Scientist: The target is an Hpt domain-containing protein from Thiomicrospira, possibly just one domain of it. The site is a mostly helical surface, and the binder is an antibody Fv.

The target sequence is: MSQILDYDNLNMLKDVIGDDLKAILKSFNEITPQLIGQLAQAINQQNAPEVRHHAHTLKGSAANVGAIELPALCYELENMGQAGELKGAEAIFSQIQTSYANLASAVNDYINTEL

The starting design is: VH: EVQLVQSGAEVKKPGASVKVSCKASGYTFTDYDIYWVRQAPGQGLEWIGEINFLLNFINFNEKFKSRATLTVDTSTSTAYLELSSLRSEDTAVYYCARDDFDPYWGQGTLVTVSS VL: DIQMTQSPSSLSASVGDRVTITCKASQNIRFDLAWFQQKPGKAPKGLIRSATSLASGVPSRFSGSGSGTDFTLTISSLQPEDFATYYCQQHRFFSITFGQGTKVEIK

Colleague: Every structure here is computed rather than measured, as is every verdict on whether a swap helps, harms or preserves binding. Binder residues carry HC for heavy chain or LC for light chain, and all other numbered residues are the target's. Numbering is sequential along each chain. Each step is compared with the baseline, the best design so far.

Scientist: What happens with glycine in place of HC Leu55, in CDR-H2?

Colleague: That is predicted to be strongly deleterious. The leucine rests against Ser27, Phe28 and Ile31, a largely nonpolar patch. With glycine, the antibody cannot be placed reliably on the target. Losing the side chain and loosening the loop could both contribute.

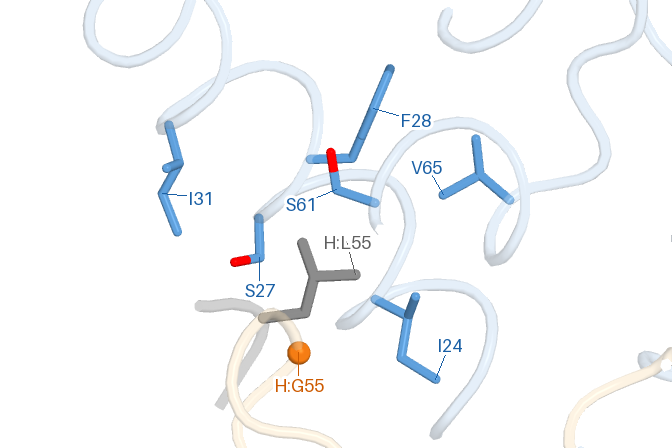
Glycine in place of HC Leu55 near target Ser27, Phe28 and Ile31, with the old side chain gray, the new residue orange and the target's residues blue. Here and below, any dashes link polar atoms that lie close in one sampled model; the text follows the consensus of the predictions, so the two can differ.

Scientist: And asparagine in place of LC Phe94, in CDR-L3?

Colleague: It too is predicted to be strongly deleterious. The ring lies against Leu13, Ile24 and Asn64, while the backbone hydrogen-bonds to Asn64. Asparagine only grazes Asn9 and Leu13, and the antibody sits differently. A small polar amide seems a poor cover for this greasy surface.

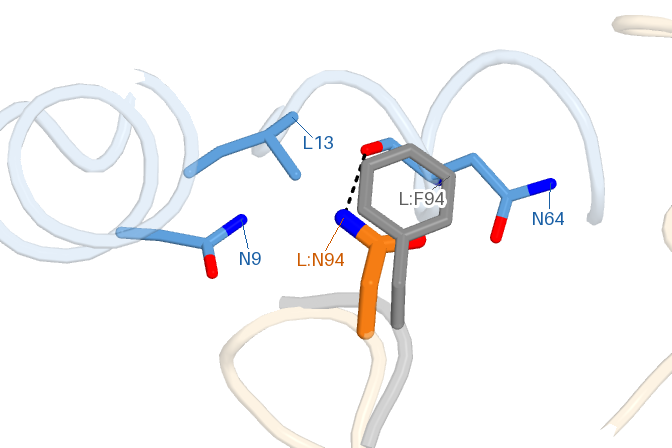
Asparagine in place of LC Phe94 near target Asn9, Leu13 and Asn64, with the old binder laid onto the new pose.

Scientist: What about glutamate in place of HC Leu55?

Colleague: The predicted effect is severely deleterious. Glutamate hydrogen-bonds to Ser61 but gives up the leucine's contacts with Ser27, Phe28 and Ile31. That bond probably cannot repay the lost packing and the cost of stripping water from a charge.

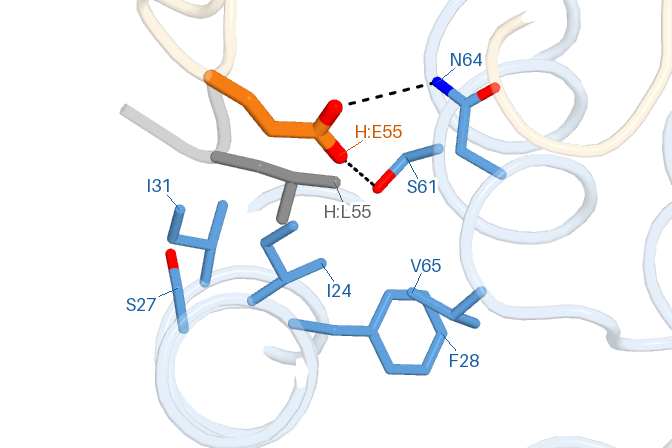
Glutamate in place of HC Leu55, with target Phe28, Ile31 and Ser61.

Scientist: How does tryptophan in place of LC Phe94 fare?

Colleague: It is predicted to be deleterious. Tryptophan keeps Leu13 and Asn64 but loses Ile24 and the backbone hydrogen bond. Although LC Arg92 gains a salt bridge with Asp6, the heavy chain loses packing against Asp20, Ser27 and Arg52. The larger ring may nudge the whole interface.

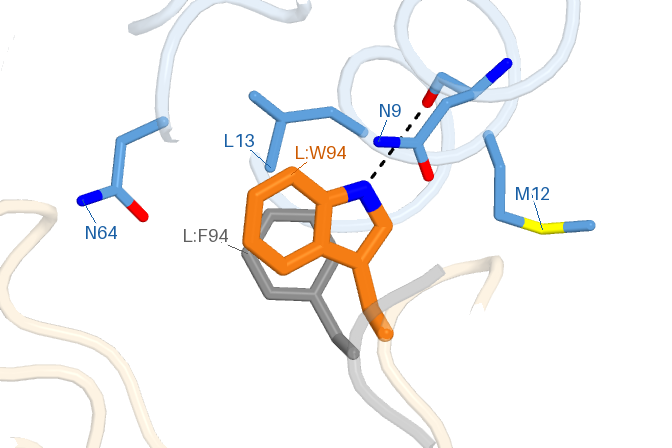
Tryptophan in place of LC Phe94 near target Leu13 and Asn64, with the old binder laid onto the new pose.

Scientist: And phenylalanine in place of HC Leu54, in CDR-H2?

Colleague: This swap is predicted to be beneficial and enters the baseline. The ring keeps the leucine's contacts with Ile31 and Leu35 and also reaches Thr57 and Ser61. It seems to fill spare room, outweighing the contact HC Leu55 loses with Ser27.

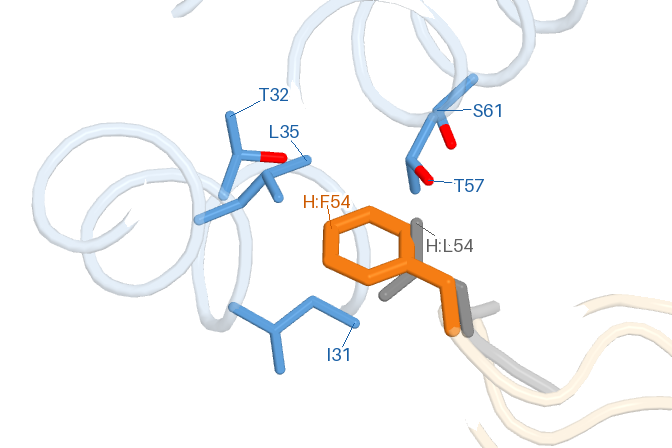
Phenylalanine in place of HC Leu54, with target Ile31, Leu35, Thr57 and Ser61.

Scientist: What does tyrosine in place of HC Phe101 do, in CDR-H3?

Colleague: The prediction is neutral, so the baseline stands. Tyrosine keeps the contacts with Glu78 and Gln82 and adds Arg52, but LC Arg49 comes close to the similarly positive Lys59. Those effects may cancel.

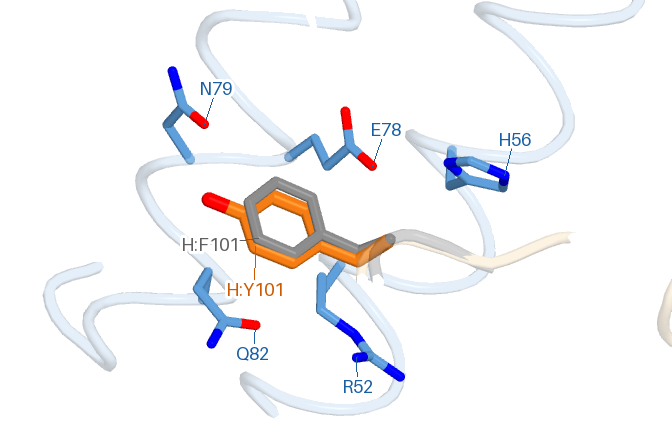
Tyrosine in place of HC Phe101, with target Arg52, Glu78 and Gln82.

Scientist: And proline in place of LC Phe93, in CDR-L3?

Colleague: That step is predicted to be highly deleterious. Phenylalanine touches Asn9 and hydrogen-bonds to Asn64 through its backbone. Proline sits against Ala63 and Asn64 without that bond, and LC Phe94 loses both Ile24 and its own bond to Asn64. Proline's rigid backbone probably distorts the loop, at a cost that new contacts elsewhere do not cover.

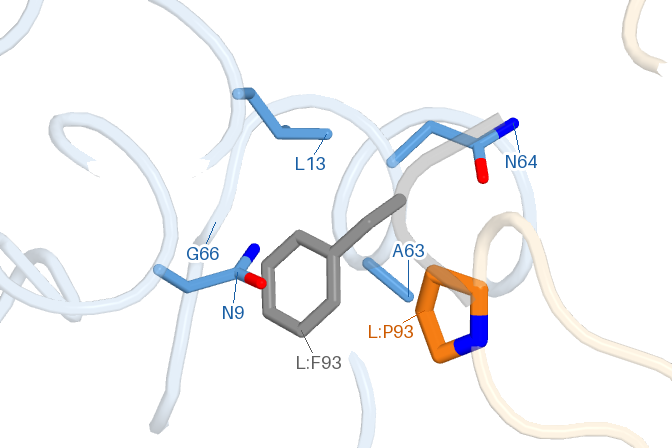
Proline in place of LC Phe93, with target Asn9, Ala63 and Asn64.

Scientist: Next door, what about tyrosine in place of LC Arg92?

Colleague: A deleterious effect is predicted. Arginine lies against Ala63 and hydrogen-bonds to the backbone of Ala67. Tyrosine bonds to Asp6 instead, while LC Phe93 gains Leu10 but loses its bond to Asn64. The flexible arginine may seat this loop better.

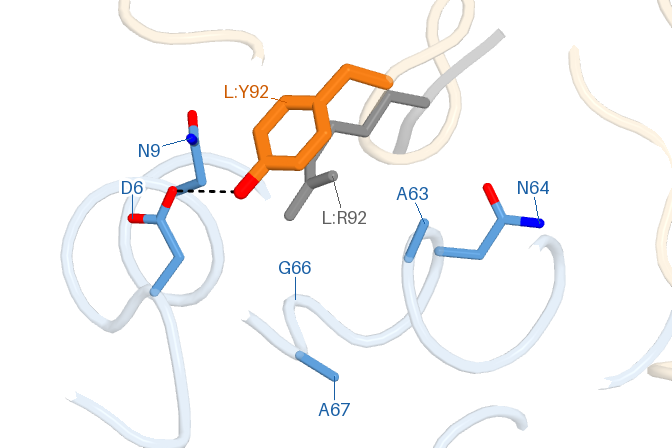
Tyrosine in place of LC Arg92, with target Asp6, Ala63 and Ala67.

Scientist: Suppose arginine in place of HC Phe54 comes with glutamine in place of HC Asp100, in CDR-H3?

Colleague: Together they are predicted to be strongly deleterious. The baseline has the ring against Ile31, Leu35, Thr57 and Ser61, and the aspartate in a salt bridge with Arg52. The variant yields no trustworthy arrangement to inspect. A charge on a nonpolar patch, the missing salt bridge or both could be responsible.

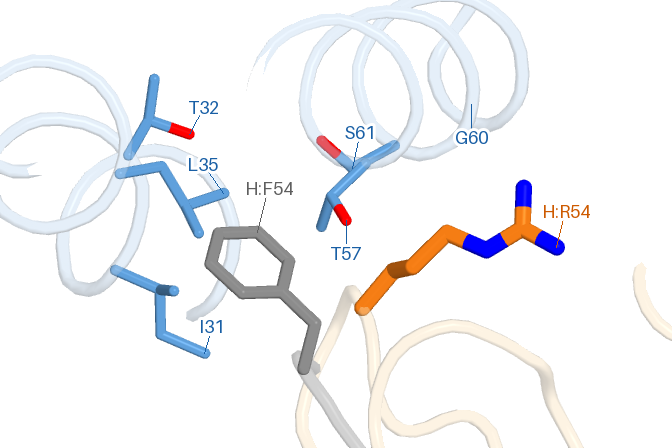
Arginine in place of HC Phe54, with target Ile31, Leu35 and Thr57.

Scientist: How about asparagine in place of HC Phe101, plus leucine in place of LC Arg30 in CDR-L1?

Colleague: The pair is predicted to be neutral and is not kept. Asparagine trades the ring's packing for a hydrogen bond to Glu78. Leucine loses the arginine's salt bridge with Asp6 and merely brushes Ala67 and Ile68. Elsewhere, bonds to His56 and Gln82 go and one to Asn9 appears, so gains may be masking losses.

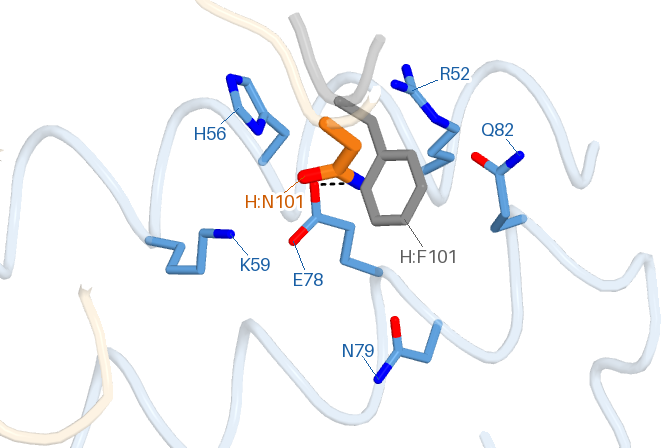
Asparagine in place of HC Phe101, with target Arg52, Glu78 and Gln82.

Scientist: And tryptophan in place of LC Phe93, with methionine in place of LC Phe94?

Colleague: This combination is predicted to be deleterious. Tryptophan keeps Asn9 and reaches Asp6 and Gly66, but loses the backbone bond to Asn64. Methionine retains most of the old contacts at its position, apart from Val65. Neither swap can be blamed alone.

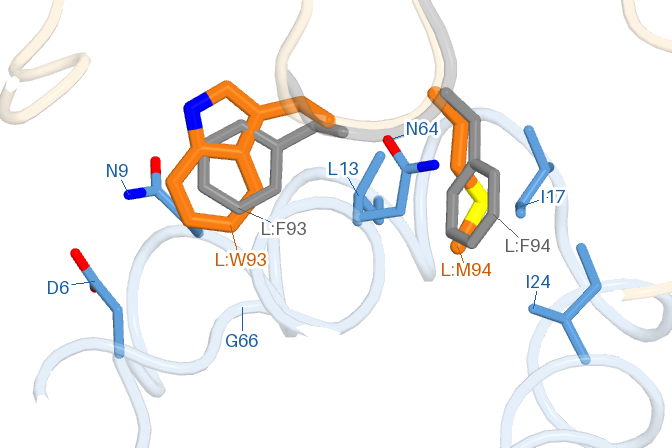
Tryptophan in place of LC Phe93 and methionine in place of LC Phe94, with target Asn9, Leu13 and Asn64.

Scientist: What about glutamate in place of HC Asp31 in CDR-H1, with valine in place of HC Phe57 in CDR-H2?

Colleague: They are predicted to be neutral, leaving the baseline unchanged. Glutamate hydrogen-bonds to His53, as the aspartate's backbone does, and valine touches Ile24, as the ring does. Similar chemistry appears to preserve both roles.

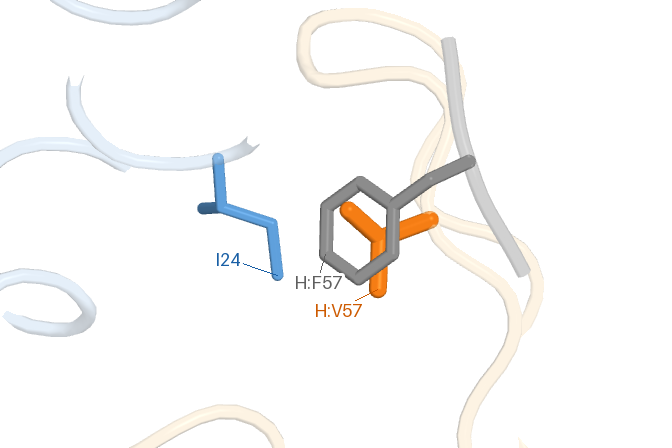
Valine in place of HC Phe57, with target Ile24.

Scientist: And isoleucine in place of LC Phe94?

Colleague: Again the prediction is neutral, and phenylalanine stays. Isoleucine holds Leu13, Ile24 and the backbone bond to Asn64, though it misses Val65 and LC Phe93 loses its own bond to Asn64. Apparently a well-fitting hydrophobic side chain need not be aromatic here.

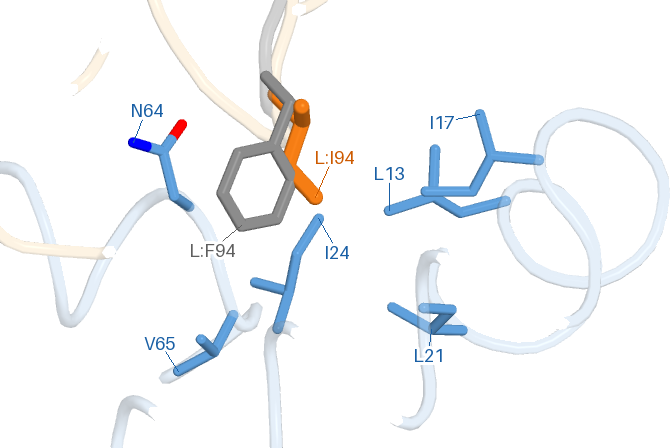
Isoleucine in place of LC Phe94, with target Leu13, Ile24 and Asn64.

Scientist: What follows from threonine in place of LC Phe93?

Colleague: It is predicted to be severely deleterious. The baseline has the Asn9 contact and the backbone bond to Asn64, but the variant's placement is too uncertain for contacts to explain the result. A short, polar, branched side chain may not suit this loop.

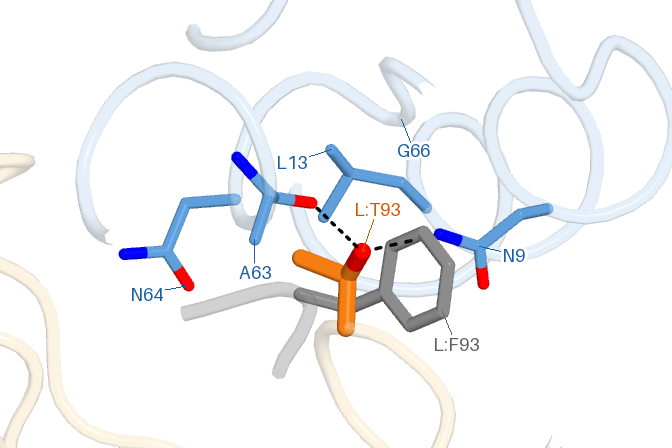
Threonine in place of LC Phe93, with target Asn9, Leu13 and Asn64.

Scientist: And leucine in place of LC Arg30, now with lysine in place of LC Ser50 in CDR-L2?

Colleague: The predicted result is strongly deleterious. Leucine keeps Ile68 but loses the Asp6 salt bridge. Serine hydrogen-bonds to Lys59, whereas lysine, still against Tyr75, puts a positive charge beside Lys59. LC Arg49 also draws near that charge, while gaining a salt bridge with Glu78. Since the leucine also appears in a neutral pair, repulsion is the likelier cause, though the lysine is not tested alone.

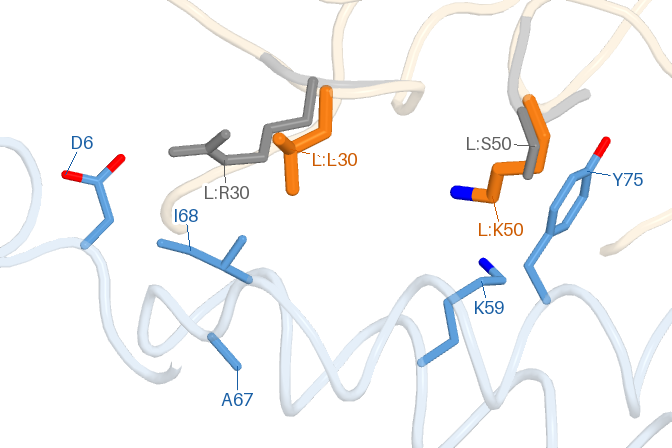
Lysine in place of LC Ser50 and leucine in place of LC Arg30, with target Asp6, Lys59, Ile68 and Tyr75.

Scientist: How about tyrosine in place of LC Arg30, with leucine in place of LC Phe93?

Colleague: The pair is predicted to be beneficial, and both swaps join the baseline. Tyrosine keeps Ile68 and replaces the Asp6 salt bridge with a hydrogen bond. Leucine preserves the Asn9 contact and the backbone bond to Asn64, while HC Asp31 gains packing against His53. These modest differences do not clearly explain the gain or show which swap supplies it.

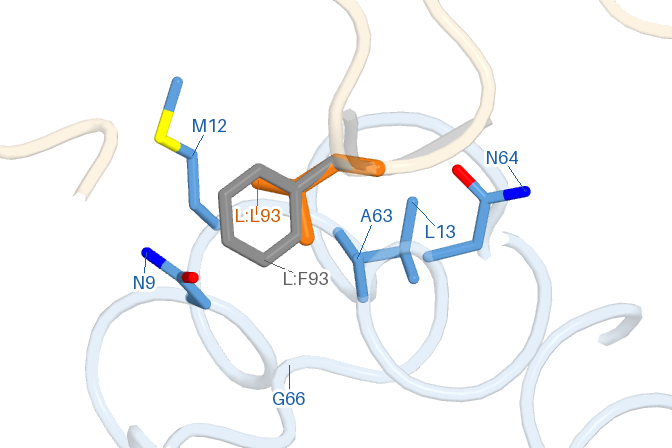
Leucine in place of LC Phe93, with target Asn9, Leu13 and Asn64.

Scientist: And threonine in place of HC Phe101?

Colleague: A beneficial effect is predicted, so it is carried forward. The ring only leans against Arg52, Glu78 and Gln82, whereas threonine both touches and hydrogen-bonds to Arg52 and Glu78. HC Asp102 now bonds to Gln82, and the framework residue LC Arg49 gains a salt bridge with Glu78 and a bond to Asn79. A small hydroxyl-bearing side chain seems to suit this charged patch and let its neighbours approach.

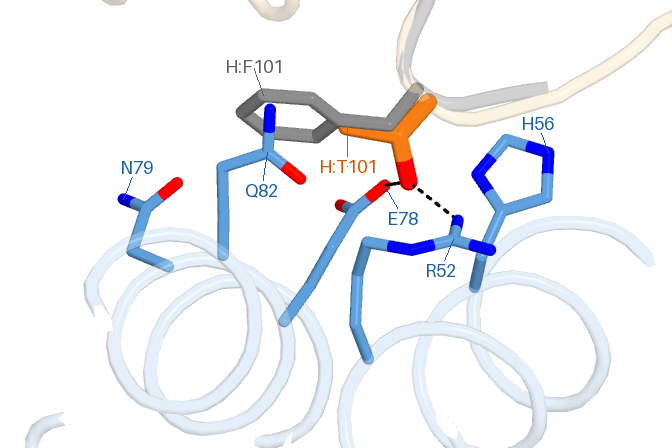
Threonine in place of HC Phe101, with target Arg52, Glu78, Asn79 and Gln82.

Scientist: What about tyrosine in place of HC Asp100?

Colleague: That is predicted to be deleterious. The salt bridge with Arg52 gives way to glancing contact with Arg52 and His56. HC Asp102 also loses its bond to Gln82, and HC Leu55 loses Ile31. The negative charge probably matters here.

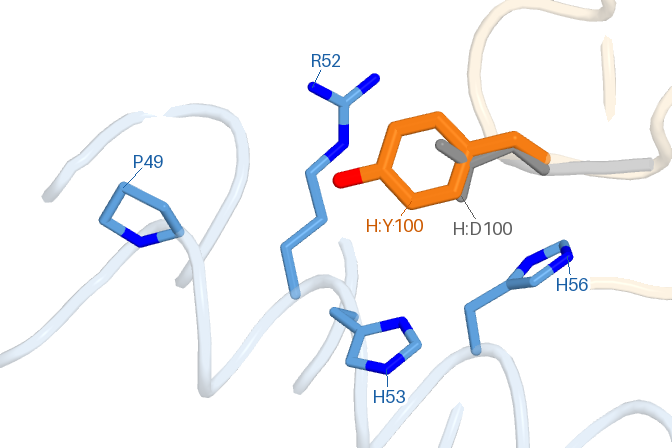
Tyrosine in place of HC Asp100, with target Arg52 and His56.

Scientist: Which design comes out best overall?

Colleague: The one with phenylalanine in place of HC Leu54, threonine in place of HC Phe101, tyrosine in place of LC Arg30 and leucine in place of LC Phe93. Together these are predicted to be strongly beneficial relative to the start, and the interface is modelled with confidence.

Its sequence is: VH: EVQLVQSGAEVKKPGASVKVSCKASGYTFTDYDIYWVRQAPGQGLEWIGEINFFLNFINFNEKFKSRATLTVDTSTSTAYLELSSLRSEDTAVYYCARDDTDPYWGQGTLVTVSS VL: DIQMTQSPSSLSASVGDRVTITCKASQNIYFDLAWFQQKPGKAPKGLIRSATSLASGVPSRFSGSGSGTDFTLTISSLQPEDFATYYCQQHRLFSITFGQGTKVEIK

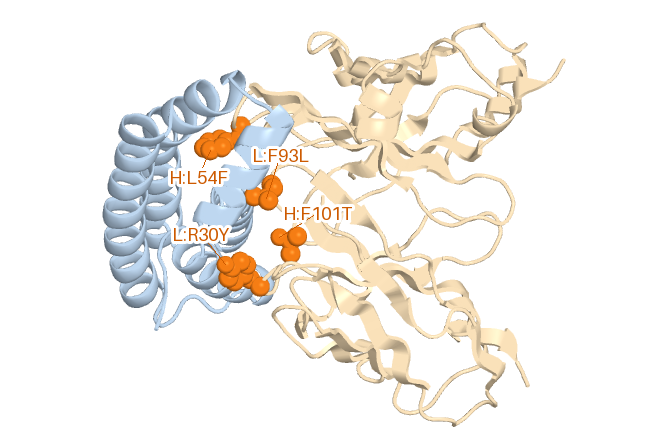
The whole final complex, with the target pale blue, the binder pale orange and the side chains that differ from the start as orange spheres.

Scientist: So what does this target want from a binder?

Colleague: The predictions favor hydrophobic side chains on its nonpolar patches: phenylalanine at HC 54 against Ile31 and Leu35, leucine at HC 55 against Phe28 and Ile31, and phenylalanine or isoleucine at LC 94 against Leu13 and Ile24. They favor a CDR-L3 backbone that bonds to Asn64, with arginine at LC 92. Leucine at LC 93 and tyrosine at LC 30 are supported only as a pair.

On the charged patch, they favor compact polar partners: aspartate at HC 100 for Arg52, threonine at HC 101 for Arg52 and Glu78, and serine at LC 50 for Lys59. They argue against glycine or glutamate at HC 55, proline or threonine at LC 93, asparagine or tryptophan at LC 94, tyrosine at LC 92 or HC 100, and probably an added positive charge beside Lys59.